# Minibinder variants against a DUF523 domain-containing protein

Target sequence: MKLLVSACLLGVACRYDGQSKLHPLAQELCRRHEVIPVCGEIFGGLPTPRLPSERWEGGVFASDGGDVTDAFRRGAEEVVRLARLTGAQAAILKERSPSCGSGEIYDGTFTGTVVEGWGVTAELLRREGIPVLGESRMGELLTEGEACLVKITRDPAKKL

Starting binder sequence: MSSRNRRTLKRIIRTAERKRRKSKDPEAIRALELLLKFIFQMLKADKASPMFLNIFSKIVNMFN

This is the structural model for those sequences.
């Protein structure tokens, strides 16, 4: 398959703190699939390092209160553009990120409190018909055959 | 990262920049610009693995 993957899961040091989060299955994923690294925050023009951000009331705010909503939205649009250009069929994104989170995000209080919600990039990809999986589901794409694609694309519900 | 991996990453950068400059397709230009942002972040952090070199080489080769 052609897959968008959060670049930090592939070991790119693009997280807000300048670190990566290399996933244990990343190497096997790259052997089995065509992987396209993305980061909505970098694509939106945010630097590395940067203050952490969380979603709050439809926007995205840095820990100092700075409004970074437009940068997150621009980055999401660029990720979707790259997905269209490359023919990406699904995305595996970093969980709980204000850009990449799928189903769970932090609540904007910077207290580690988790709520239901979607990161800006993940939300736009979903609206554009590109299935989004969290990193904990990466192993599902290492199963044999076309069954994983059918499973992902035939669940229009929110159980991603 | 190793000096071999750094040299390889720099070659990938040069290829991507050449393709970006030569391209007449605005979408390809934008895609190459975005990918170069990641590659420069990896150079700045001095963190690139053979896995990344393979990924970036394959993606750059998707463009004319």

The target is a DUF523 domain-containing protein, or possibly one domain of it, and the binder is a 64-residue minibinder. The site on the target includes a strand from E34 to V38, loop residues such as V12, C14 and T48, and helical residues such as A7, L10, I42, F43, E78, R81 and L85. Much of it is nonpolar.

All structures, and the direction of every shift in binding, are computed predictions that no measurement has confirmed. Each mutant makes one change to the reference, the best design up to that point. Residues belong to the binder unless assigned to the target.

## Mutant 1: K37Q

K37Q, in helix 2, is predicted to be harmless but no improvement, so the starting design remains the reference. The change removes a positive charge. Neither design can be placed reliably on the target, leaving no contacts to compare.

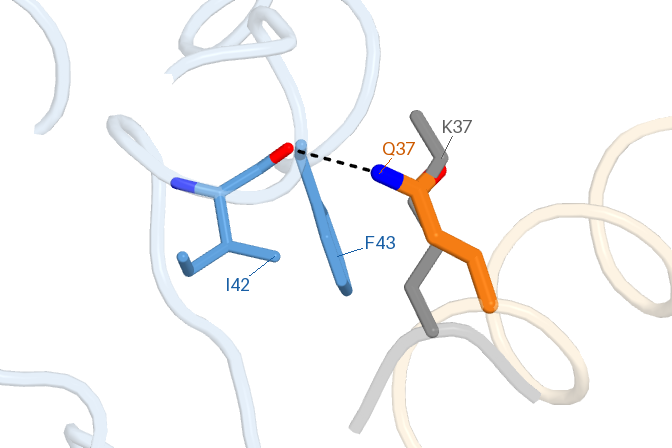
K37Q near target I42 and F43, with the old side chain in gray, the new one in orange and target residues in blue. Dashes in these pictures mark polar contacts in a single prediction; some don't hold up in repeat predictions, and the text doesn't count them.

## Mutant 2: F38S

F38S is predicted to weaken binding and is dropped. A large aromatic side chain in helix 2 becomes small and polar. Lost hydrophobic surface is a plausible cause, though the binding mode is uncertain both before and after.

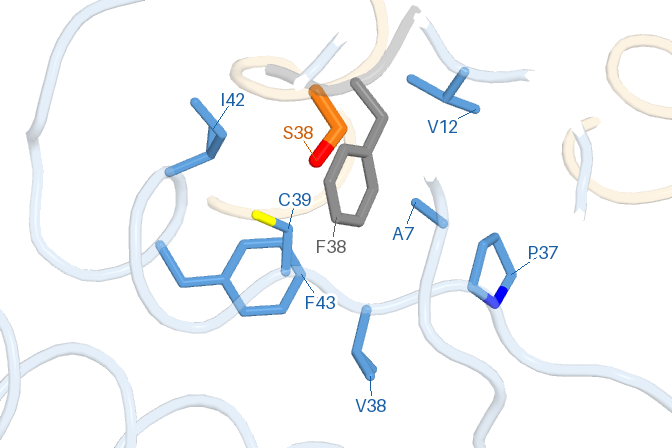
F38S with target residues including A7, P37, I42 and F43.

## Mutant 3: R30M

The helix 2 change R30M is predicted to be harmful, so arginine stays. Methionine is also long but has no charge. Neither complex is modelled well enough for contacts to explain the loss.

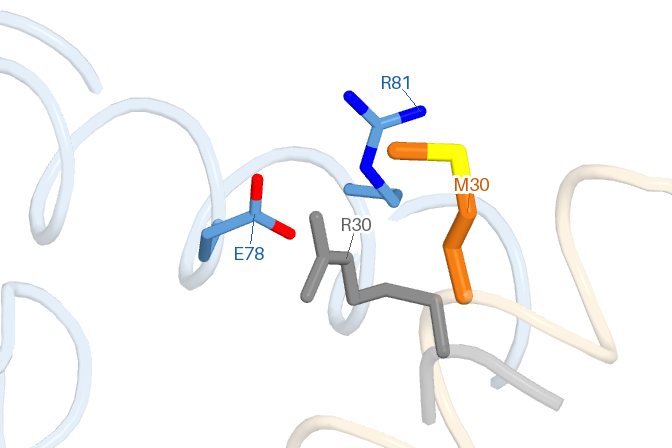
R30M beside target E78 and R81.

## Mutant 4: F52V

F52V, in helix 3, is predicted to strengthen binding greatly, and this mutant becomes the reference. The previously ill-defined complex now has a clear arrangement, in which V52 only grazes target L10 and V12. Since valine makes so little contact, the benefit may come from removing a ring too bulky for this spot.

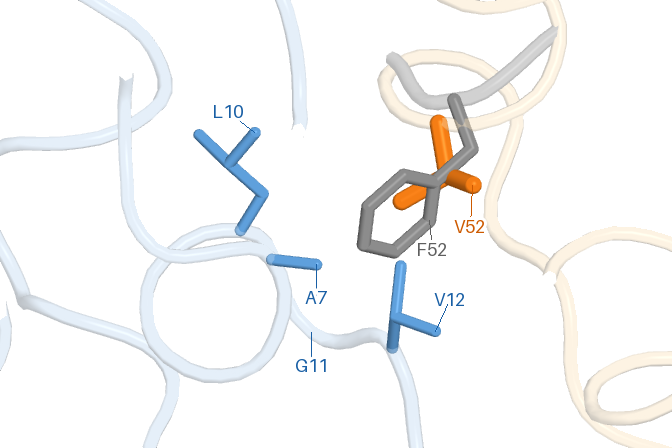
F52V with target A7, L10, G11 and V12.

## Mutant 5: L34M

L34M is predicted to leave binding about the same and is not kept. Either side chain reaches from helix 2 to lie against target F43 and E78, suggesting that both fit. Elsewhere, V52 settles against target V12, while R30 loses its packing against target E78 and approaches the like charge of target R81.

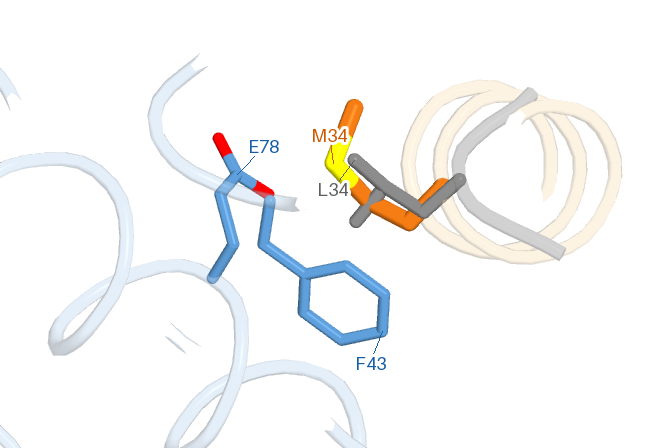
L34M beside target F43 and E78.

## Mutant 6: R30M

With V52 present, R30M is predicted to be very harmful and is rejected. In the reference, R30 rests against target E78 and forms a salt bridge with it. Methionine cannot make that charge pair, and the mutant has no dependable placement on the target. The bridge may help position this version of the binder.

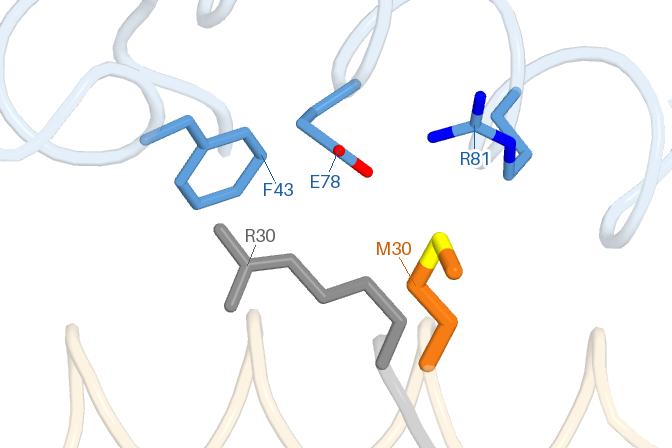
R30M with target F43, E78 and R81.

## Mutant 7: I59V

I59V is predicted to be very helpful and joins F52V in the new reference. Isoleucine and valine both contact target I36 from helix 3, and M62 gains a contact with target E34. Valine is one carbon smaller, which may let the helix sit better along the target strand, although the contacts only partly explain so large an effect.

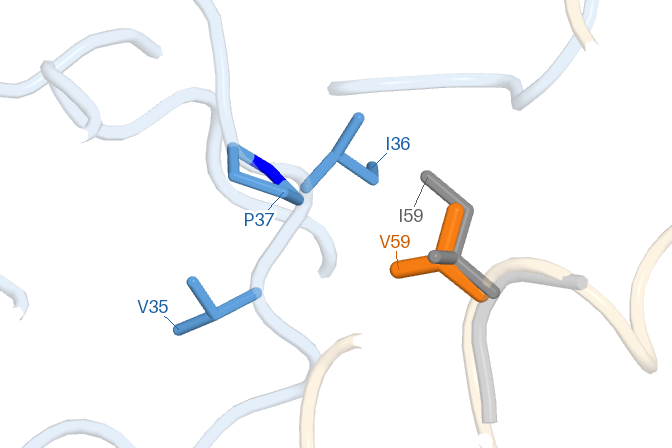
I59V beside target V35, I36 and P37.

## Mutant 8: V52P

V52P is predicted to weaken binding sharply, so valine is retained. Light contact with target L10 and V12 gives way to equally light contact with target Q27. Proline restricts the backbone and lacks an amide hydrogen, so it may distort or shift this part of helix 3.

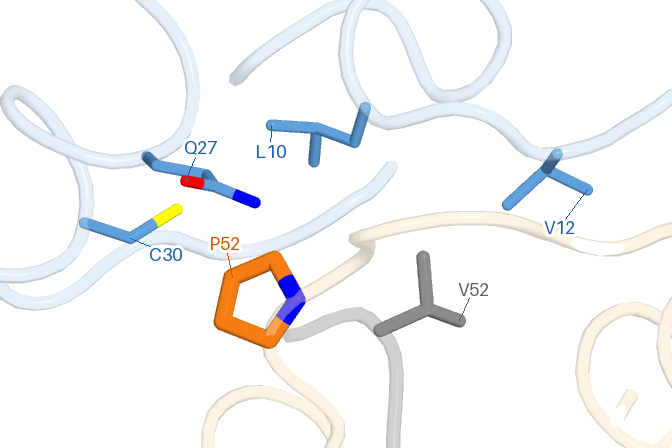
V52P with target L10, V12, Q27 and C30.

## Mutant 9: A28S

A28S, in helix 2, is predicted to be harmful and is discarded. Both residues merely brush target L85, and V52 gains packing against target V12, so the contacts do not account for the result. Serine's lower preference for helices is one possible reason.

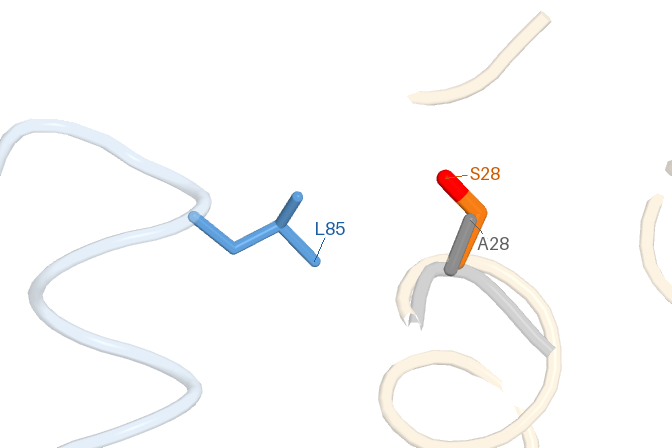
A28S near target L85.

## Mutant 10: F56W

Much weaker binding is predicted for F56W, and the reference stands. F56, in helix 3, lies against target V12 and P37, whereas tryptophan keeps only the latter contact. K37 also loses target I42, and F38 loses target C14. The larger ring seems to fit poorly enough to disturb helix 2 as well.

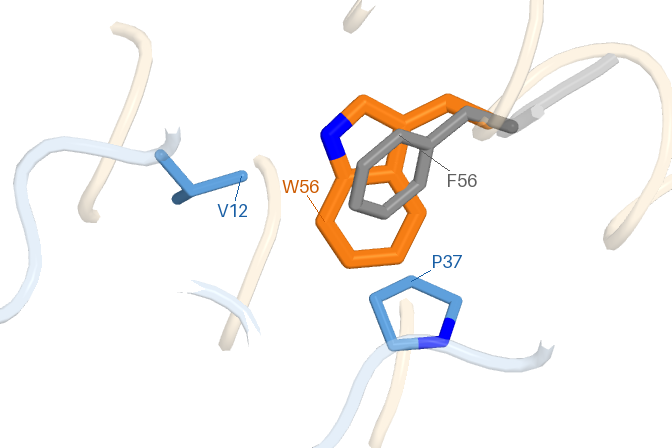
F56W beside target V12 and P37.

## Mutant 11: K37T

K37T is predicted to be neutral and is not carried forward. Threonine contacts target I42, as lysine does. Together with K37Q, this suggests that the positive charge here contributes little.

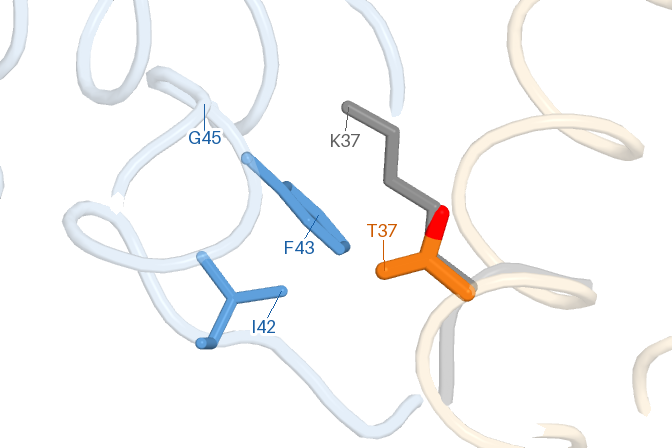
K37T with target I42, F43 and G45.

## Mutant 12: E27L

E27L is predicted to be strongly harmful, so glutamate remains. E27, in helix 2, rests against target R81 and L85, which leucine hardly reaches. K37 loses target I42 and M42 loses target V12, though V52 now packs against the latter. An acidic side chain probably suits the neighborhood of the target arginine better than a nonpolar one.

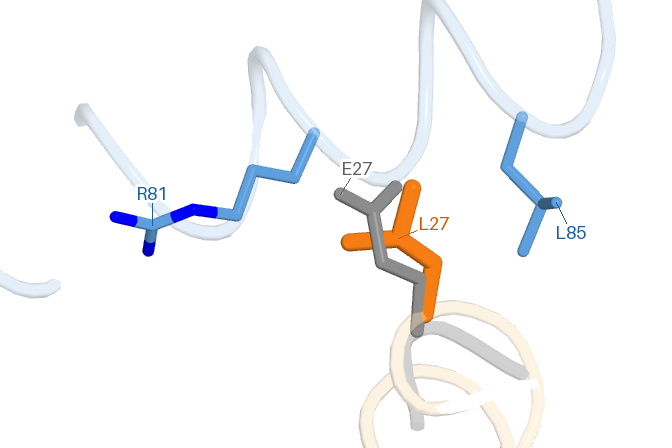
E27L beside target R81 and L85.

## Mutant 13: F56A

F56A is predicted to weaken binding greatly and is dropped. The ring's contacts with target V12 and P37 disappear, and alanine makes no lasting contact of its own. E27 also loses target L85, and K37 loses target I42. With both larger and smaller replacements faring badly, phenylalanine appears well matched to this space.

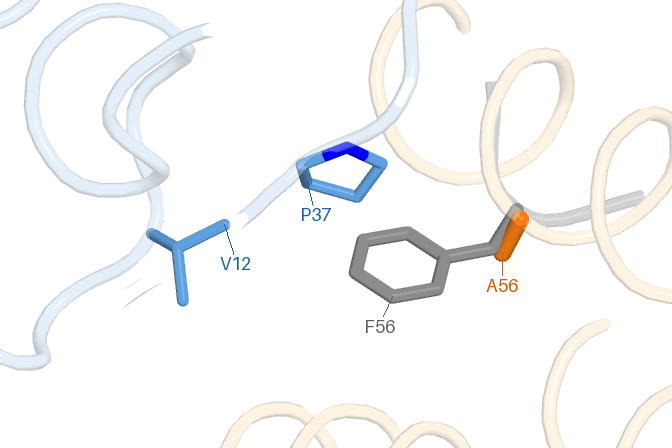
F56A with target V12 and P37.

## Mutant 14: M51Q

The helix 3 change M51Q is predicted to be harmful, and methionine stays. M51 fits against target L10, A26 and Q27, while glutamine only skims the last of these. The side chains are similar in length, so the patch likely prefers methionine's nonpolar character.

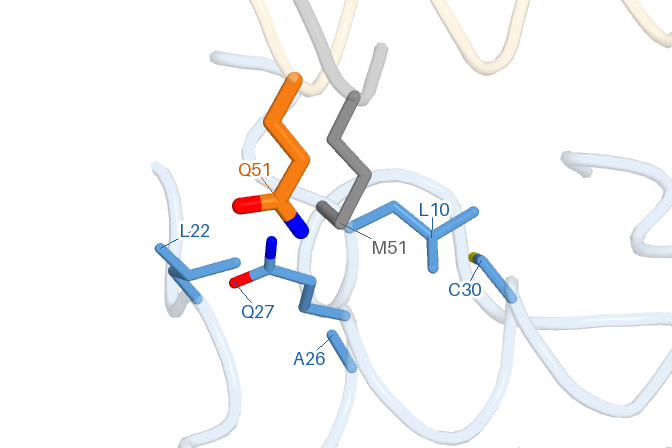
M51Q among target L10, L22, A26, Q27 and C30.

## Mutant 15: F38L

F38L is predicted to strengthen binding and is taken into the reference. Leucine keeps the contacts with target A7, P37, V38, I42 and F43 but gives up target C14 and C39. K44 gains a hydrogen bond to the backbone of target T48 and I55 meets target V35, while K37 loses target I42.

A smaller hydrophobic residue may let both helices settle more favorably. Serine, tried in the starting design, probably removes too much nonpolar bulk.

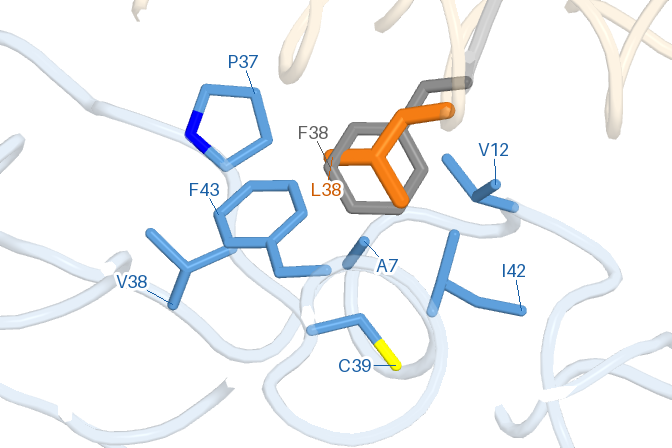
F38L with target residues including A7, P37, V38, I42 and F43.

## Mutant 16: R30G

R30G is predicted to be harmless, with no clear gain, and the reference is unchanged. Here R30 contacts target E78 and R81, close to the latter's positive charge and without the earlier salt bridge. Glycine makes no stable contact, so lost packing may be offset by relief from repulsion. The contrast with R30M could reflect either the different replacement or the different surrounding sequence.

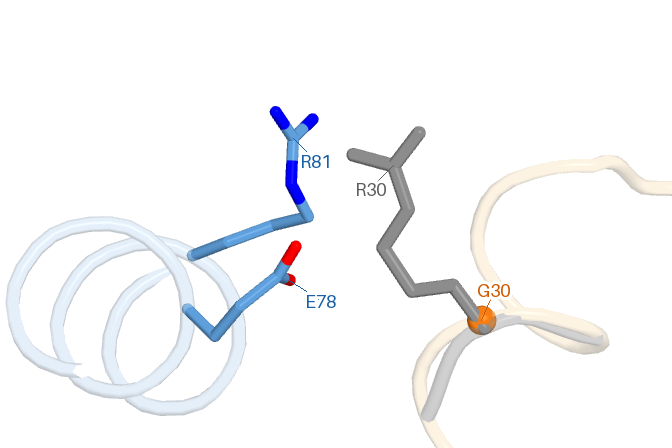
R30G beside target E78 and R81.

## The resulting design

The best design overall is mutant 15, which combines F52V, I59V and F38L. It is predicted to bind far more strongly than the starting design, and its interface is modelled with confidence.

Final binder sequence: MSSRNRRTLKRIIRTAERKRRKSKDPEAIRALELLLKLIFQMLKADKASPMVLNIFSKVVNMFN

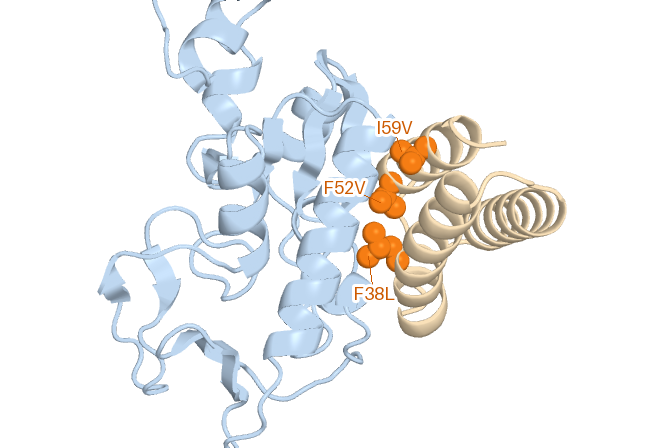
The whole final complex, with the target in pale blue, the binder in pale orange and the side chains that differ from the start as orange spheres.

## What the target wants from a binder

The predictions favor a nonpolar face across helices 2 and 3, with closely fitted side-chain sizes. Leucine is preferred at position 38, against target A7, P37, V38, I42 and F43. Phenylalanine suits position 56, over target V12 and P37, and methionine suits position 51, by target L10 and A26. Valine is favored at 52 and 59, though neither is a main contact in the final model. L34, M42, I55, M62 and F63 add packing. Of these only L34 is varied, and it tolerates methionine.

Among polar residues, the predictions favor glutamate at 27, which forms a salt bridge with target R81 in the final model. Q41 and K44 make hydrogen bonds to target T48, but their importance is untested. Position 37 accepts neutral polar residues, and the value of R30 may depend on its surroundings.

The predictions argue against phenylalanine or proline at 52, a much larger or smaller residue at 56, and polar replacements at 28, 38 or 51. They also disfavor leucine at 27 and, in both backgrounds tried, methionine at 30.